Student: The target is the protein component of ribonuclease P from Kallipyga, and the binder is a nanobody.

Target sequence: MDGKQTWPQEVRLRKNEDFNRVYRKGKSAFNRDFQIVGCKNSGGSTRFGISLSKKFGKAHDRNRMKRQIKEIIRQNRESFPRGFDFVILPRLKAKEQNYQWLEKSLFHCLSFWSPKKQ

Starting nanobody: QVQLQESGGGLVQAGGSLRLSCTVSGRTSSDYLIGWFRQAAGKGREFVAAMFSDGGNTYHTDSVKGRFTISKDSAKNTMYLQMNSLKPEDTAVYYCAHERPFGVISSEEAYANWGQGTQVTVSS

Folding the sequences together gives this model.
Amino acid sequence: MDGKQTWPQEVRLRKNEDFNRVYRKGKSAFNRDFQIVGCKNSGGSTRFGISLSKKFGKAHDRNRMKRQIKEIIRQNRESFPRGFDFVILPRLKAKEQNYQWLEKSLFHCLSFWSPKKQ
Amino acid sequence: QVQLQESGGGLVQAGGSLRLSCTVSGRTSSDYLIGWFRQAAGKGREFVAAMFSDGGNTYHTDSVKGRFTISKDSAKNTMYLQMNSLKPEDTAVYYCAHERPFGVISSEEAYANWGQGTQVTVSS
């Protein structure tokens, strides 16, 4: 049992208000596995939230996906733009992918994301 | 091969409402992105709204926020664009489009498999 690995509070989006602000003001990109929405924050550390649709799958599937994405982010925090709030939204296709593919796919999706486009 | 069919366009007076439909057929996936775009006479196509079919986040261009709502009927593989408080500036041919494998949600280059379009005319 790997226990529950949670992000420290300073790197986690917690409030519904923060998620809503990211959706409202953020810029978004997608690929086959992910949707990423990101919005500049008040100059603090980059923070992350994970949002899964109820249609994604059973609780086990959702918890596994969250754990994988949290680990990818933990291993690669410096590769994300600084000073932003990101919401990571895994799509149904992501459930079929292994960790190595998810890591590559997440950064492929991020490569289309820009704070200054559209 | 994915095929799209729009319907529900027509003539309406300013302040009125229309509901557009986009029926998706030929898909092999239950998860897809549909975008709505519009093209006024003499202009390029512009993004209006988009939604993921699995009930994910929705997106709207600023000029239609609060007036247009995108939704899905999962039983029919049909997406809707509810257009309220219509203005003459909303007059255009409206298209629905199915995603390419990746891109920016508001960019027309992120979409392939376009419908034929449905005319919406808003009279003053």

Where is the site?

Tutor: It covers the target's strand residues S28, F30 and Q35, nearby N31, R32, R91 and L92, and helix residues including H108 and F112. Numbering is sequential along each chain, including the nanobody. All structures and binding changes here are computed, not measured.

Student: The first variant combines Y59H in the binder's CDR2 with F102Y in CDR3. What happens?

Tutor: Y59 rests on target S28 and hydrogen-bonds to Q35, while F102 lies against N31, H108 and F112. Predicted affinity increases, making this the parent, the design that further substitutions build on. H59 keeps the Q35 bond and Y102 keeps the same neighbours. Binder N57 also bonds to Q35, and V104 meets target K27. Neither substitution can be credited alone.

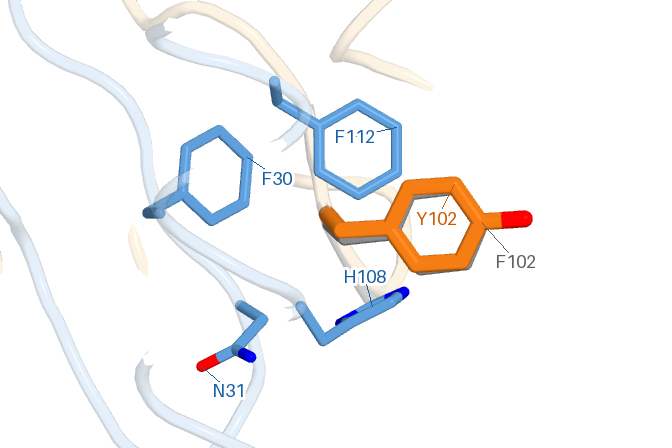
F102Y beside target F30, N31, H108 and F112, with the old side chain gray, the new one orange and the target blue. Dashes in these pictures mark polar contacts in a single prediction; a bond that most other predictions lack is treated as absent in the text.

Student: What about D54I with H59Y, both in CDR2?

Tutor: D54 sits against target L92, and H59 bonds to Q35. Predicted binding is improved, and both substitutions carry forward. I54 contacts target K55 as well as L92. The restored Y59 covers S28, Q35 and V37 and retains the Q35 bond, though binder N57 loses its own. Extra nonpolar packing at either position could explain the gain.

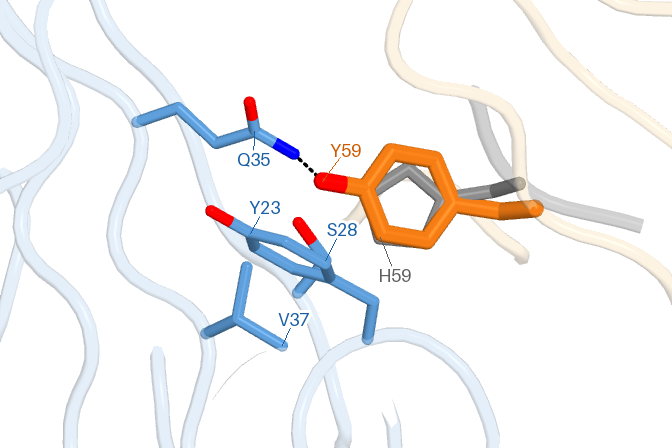
H59Y with target Y23, S28, Q35 and V37.

Student: And Y102R with G103T?

Tutor: Y102 touches target N31, H108 and F112, and G103 makes a backbone hydrogen bond with F30. Predicted affinity falls sharply, so the parent stays. T103 keeps that bond, but backbone bonds from binder P101 to target R32 and from binder I105 to target S28 disappear. CDR3 seems to shift, and either substitution could be responsible.

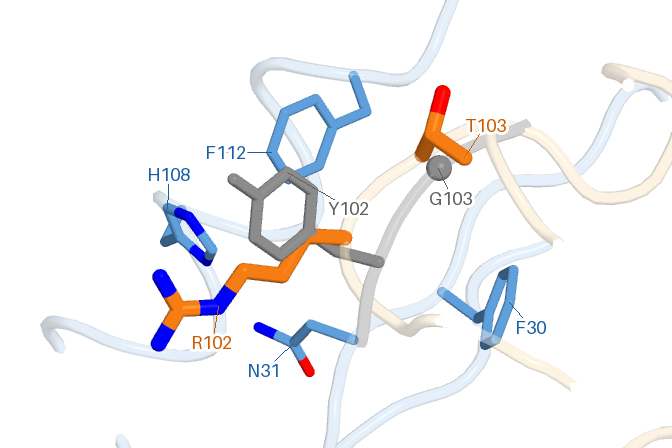
Y102R and G103T near target F30, N31, H108 and F112.

Student: How does Y32V in CDR1 fare?

Tutor: Y32 only grazes target R91. The substitution is predicted to be neutral and is not kept. Valine is just as peripheral, suggesting that the ring adds little to the interface.

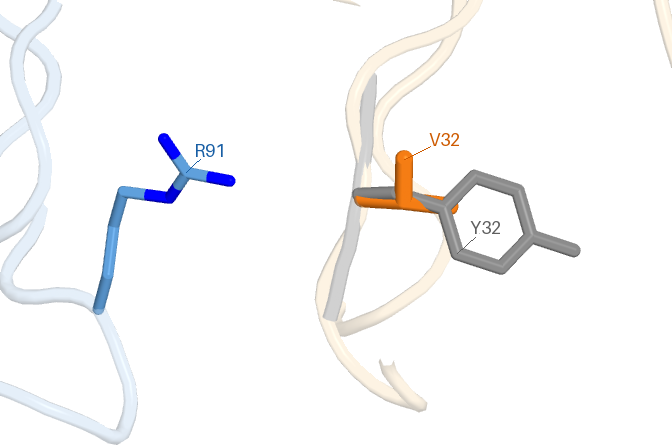
Y32V beside target R91.

Student: What does D31L do next door?

Tutor: Binder D31 nestles against target R91 and L92, forming a salt bridge with R91 and a hydrogen bond to the L92 backbone. Predicted affinity decreases greatly, and the variant is dropped. Its placement is too uncertain to read contacts from. Leucine is similar in size but can make neither polar interaction, which probably explains the loss.

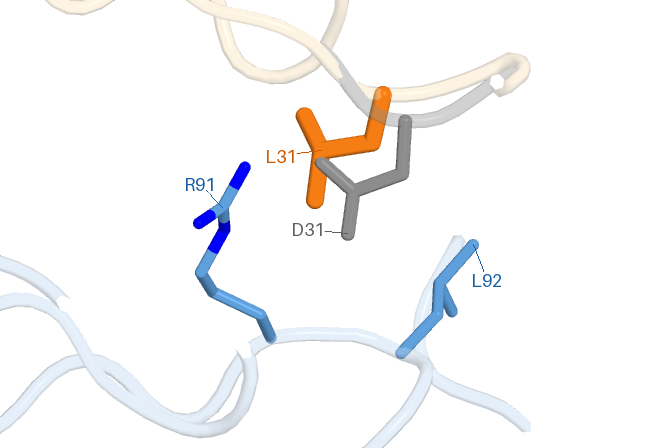
D31L with target R91 and L92.

Student: What about P101D in CDR3?

Tutor: P101 leans on target R32, and their backbones share a hydrogen bond. Predicted binding is unchanged, so proline stays. D101 still touches R32 but loses the bond, and no salt bridge appears. Placing an acid near an arginine does not guarantee that they pair.

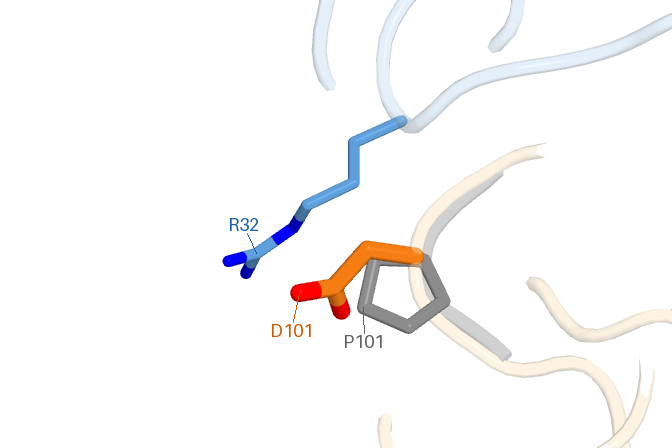
P101D beside target R32.

Student: Suppose D31R comes with G103K?

Tutor: D31 pairs with target R91, and G103 bonds to the F30 backbone. The combination is predicted to be strongly deleterious and is discarded. No reliable binding arrangement emerges. Arginine would bring a positive charge toward R91, and lysine might crowd the backbone pairing, but their effects cannot be separated.

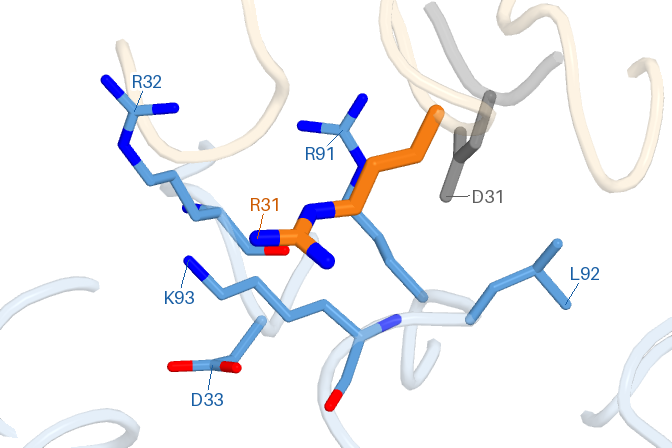
D31R, with the variant laid onto the parent's pose, near target R32, D33, R91, L92 and K93.

Student: And T58S in CDR2?

Tutor: T58 has no lasting contact with the target. Predicted affinity holds steady, and the parent stands. Serine has none either, so the missing methyl group presumably matters little.

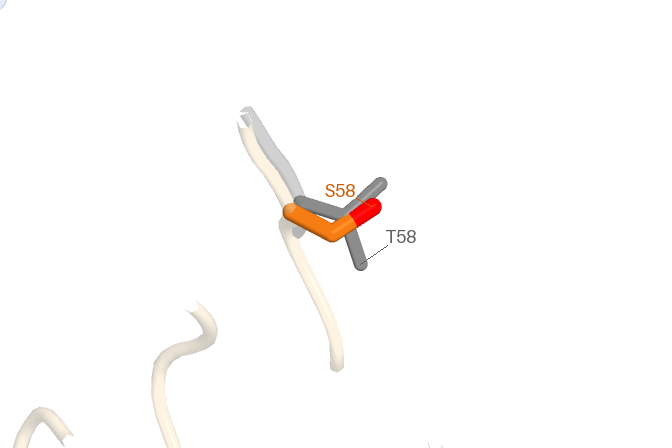
T58S, with no target residue close enough to draw.

Student: What happens with Y59R and Y102N?

Tutor: Y59 covers target S28, Q35 and V37, while Y102 meets N31, H108 and F112. Together they are predicted to be neutral, and neither is kept. R59 instead hydrogen-bonds to the backbone of target Y23 and G26, and N102 keeps tyrosine's neighbours. The new bonds may offset lost packing, but neither ring appears indispensable.

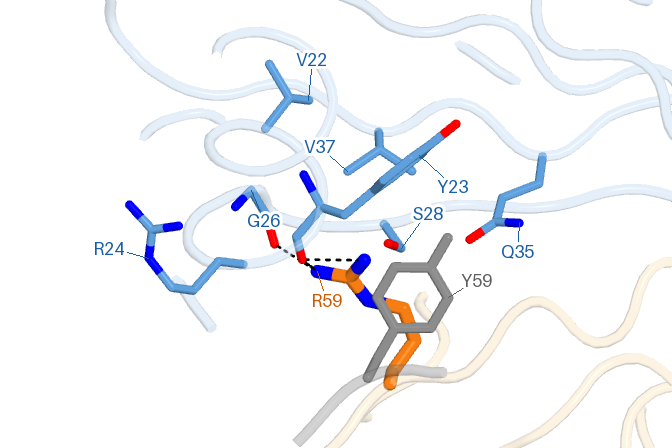
Y59R among target Y23, G26, S28, Q35 and V37.

Student: How about I54T with G55H?

Tutor: I54 contacts target K55 and L92, and binder G55 just brushes target S53. Predicted binding is essentially unchanged, leaving the parent in place. T54 keeps both contacts, while H55 bonds to target S51 and lies against L52, S53 and L89. The added contacts bring no net gain, perhaps because burying polar groups has a cost.

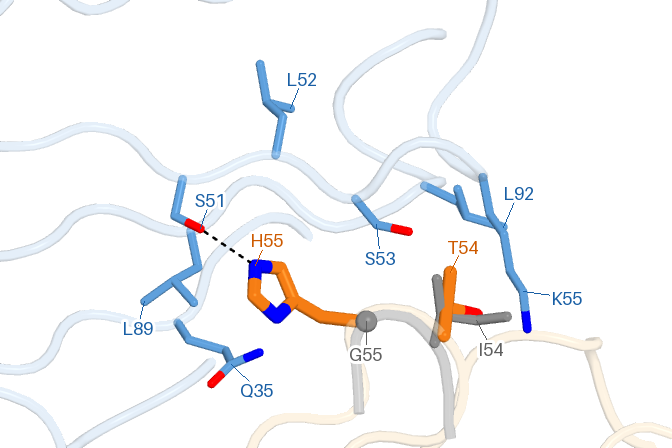
G55H and I54T with target S51, L52, S53, K55, L89 and L92.

Student: And Y102R with A110G, both in CDR3?

Tutor: Y102 lies on target N31, H108 and F112, and A110 touches F30. Predicted affinity stays level, and the pair is not adopted. R102 keeps those neighbours, while G110 hardly reaches F30. Arginine is tolerated here, which casts suspicion on G103T in the earlier pairing.

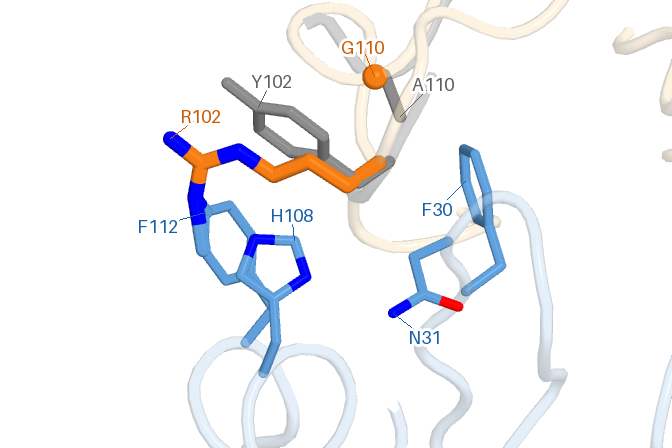
Y102R and A110G near target F30, N31, H108 and F112.

Student: What does I54V do?

Tutor: I54 rests on target K55 and L92. The substitution is predicted to be neutral, so isoleucine remains. Valine reaches both residues, suggesting that a smaller branched side chain suffices.

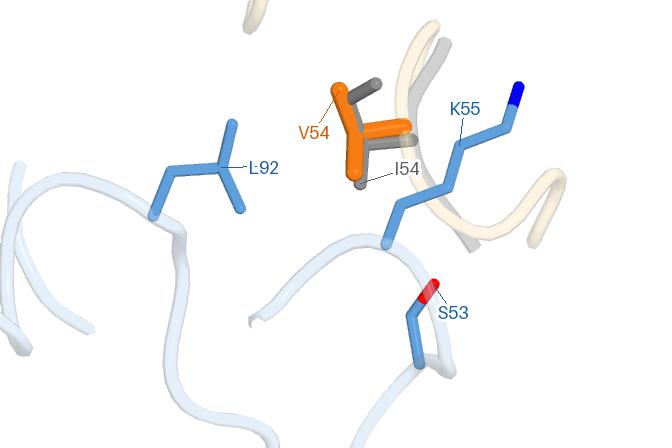
I54V with target S53, K55 and L92.

Student: What about I54D with Y102R?

Tutor: I54 touches target K55 and L92, and Y102 touches N31, H108 and F112. Predicted binding is reduced, and the parent is retained. R102 keeps its neighbours, but D54 trades the packing for a backbone hydrogen bond to K55. Since R102 is tolerated alongside G110, aspartate is the likelier cause, though it is not isolated here.

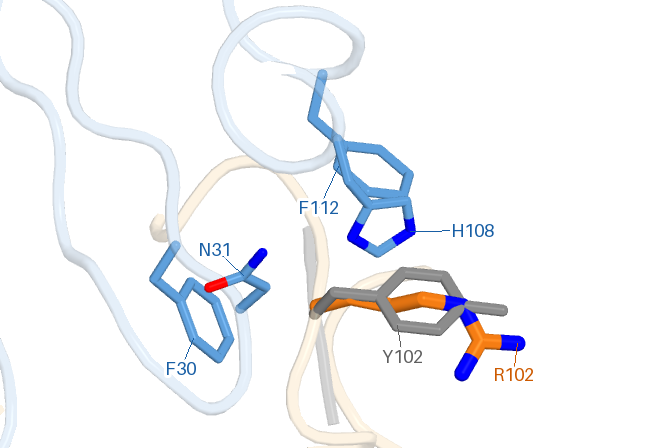
Y102R beside target F30, N31, H108 and F112.

Student: And D31P with I105V?

Tutor: D31 grips target R91 and L92. I105, in CDR3, pairs its backbone with target S28 and lies against S28, F30 and Q35. Predicted affinity falls steeply, and the variant is set aside. It has no dependable modelled position. Proline removes the carboxylate, as leucine and arginine do, so position 31 is the likely source; valine's effect is unknown.

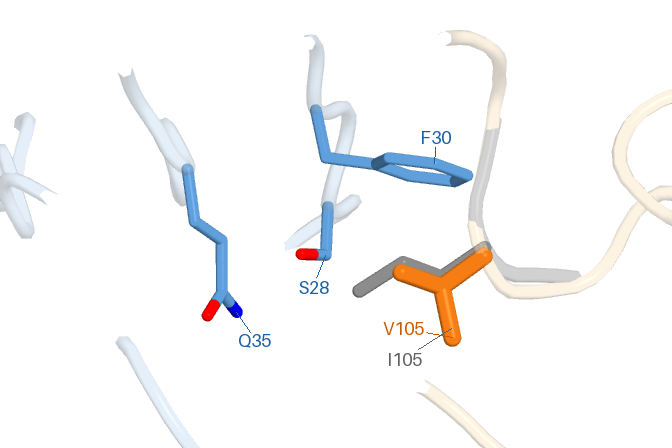
I105V near target S28, F30 and Q35.

Student: How does I105T fare?

Tutor: I105 has that backbone bond to target S28, plus packing against S28, F30 and Q35. Predicted affinity rises, and this becomes the parent. T105 gives up F30 and Q35 but keeps the backbone pairing and adds hydrogen bonds to both the side chain and backbone of S28. Threonine is branched like isoleucine, and its hydroxyl apparently suits this polar strand edge better.

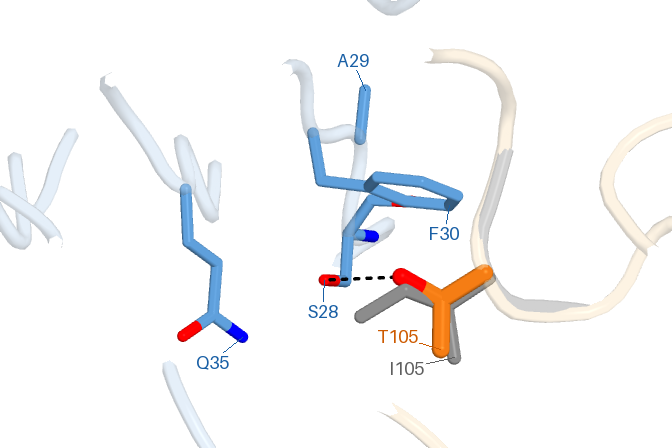
I105T with target S28, A29, F30 and Q35.

Student: What about L33I in CDR1?

Tutor: L33 sits against target F30. Predicted affinity decreases, so leucine stays. I33 touches both F30 and R91, while binder F52 loses its contact with R91. Branching closer to the backbone may disturb how these side chains fit together.

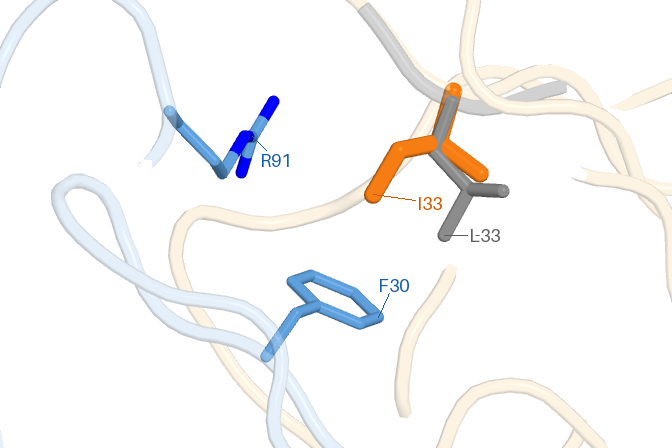
L33I beside target F30 and R91.

Student: And A110G by itself?

Tutor: The methyl group of A110 meets target F30. Predicted binding is unchanged, and alanine is kept. Glycine almost loses touch with F30, so this contact seems to contribute little.

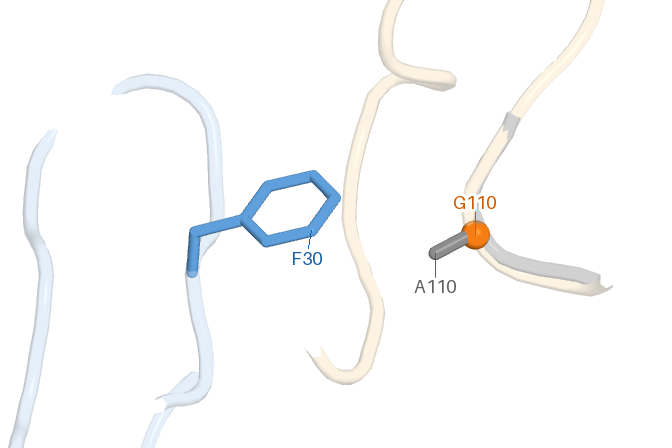
A110G beside target F30.

Student: What does G103S do?

Tutor: G103 makes the backbone hydrogen bond with target F30. The substitution is predicted to be highly deleterious and is not kept. The complex cannot be modelled with confidence. Even a small side chain is costly, consistent with the variants carrying threonine or lysine here. The loop probably needs glycine's compactness or its freedom to adopt unusual backbone angles.

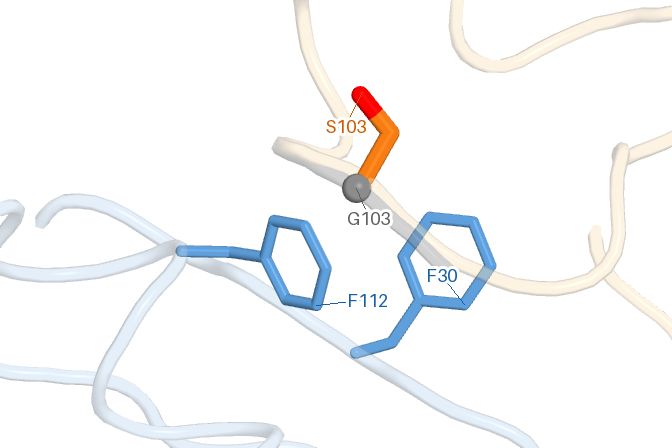
G103S near target F30 and F112.

Student: Which design is best overall?

Tutor: The parent carrying D54I, F102Y and I105T, with tyrosine restored at 59. Its predicted binding is greatly improved over the start, and its interface is modelled with confidence.

Final nanobody: QVQLQESGGGLVQAGGSLRLSCTVSGRTSSDYLIGWFRQAAGKGREFVAAMFSIGGNTYHTDSVKGRFTISKDSAKNTMYLQMNSLKPEDTAVYYCAHERPYGVTSSEEAYANWGQGTQVTVSS

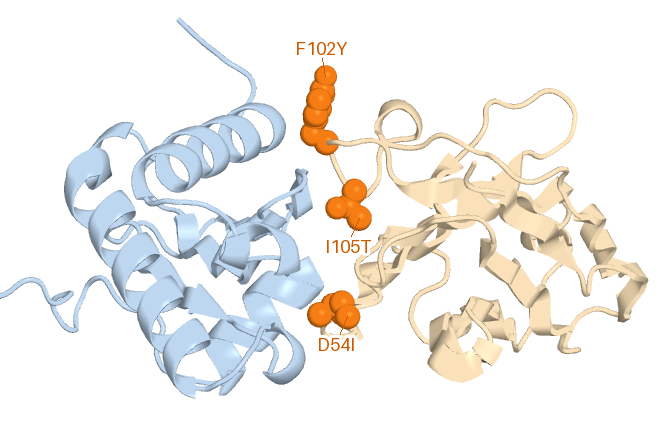
The final complex, with the target pale blue, the binder pale orange and side chains that differ from the start as orange spheres.

Student: So what does this target want from a binder?

Tutor: The predictions favor aspartate at binder position 31, pairing with target R91 and the L92 backbone. Binder E99 also forms a salt bridge with R91, though it is never varied. They favor a CDR3 that pairs its backbone with the target's strand, with glycine at 103 against F30 and threonine at 105 bonding to S28.

Around these anchors, they favor leucine at 33 against target F30 and an uncharged, branched side chain at 54 against target K55 and L92. Binder positions 59 and 102 carry tyrosine but accept alternatives in the combinations tried, and 32, 58, 101 and 110 each tolerate the substitution tried there.

The predictions argue against removing the acid at 31, adding a side chain at 103, placing isoleucine at 33 and, less certainly, returning aspartate to 54.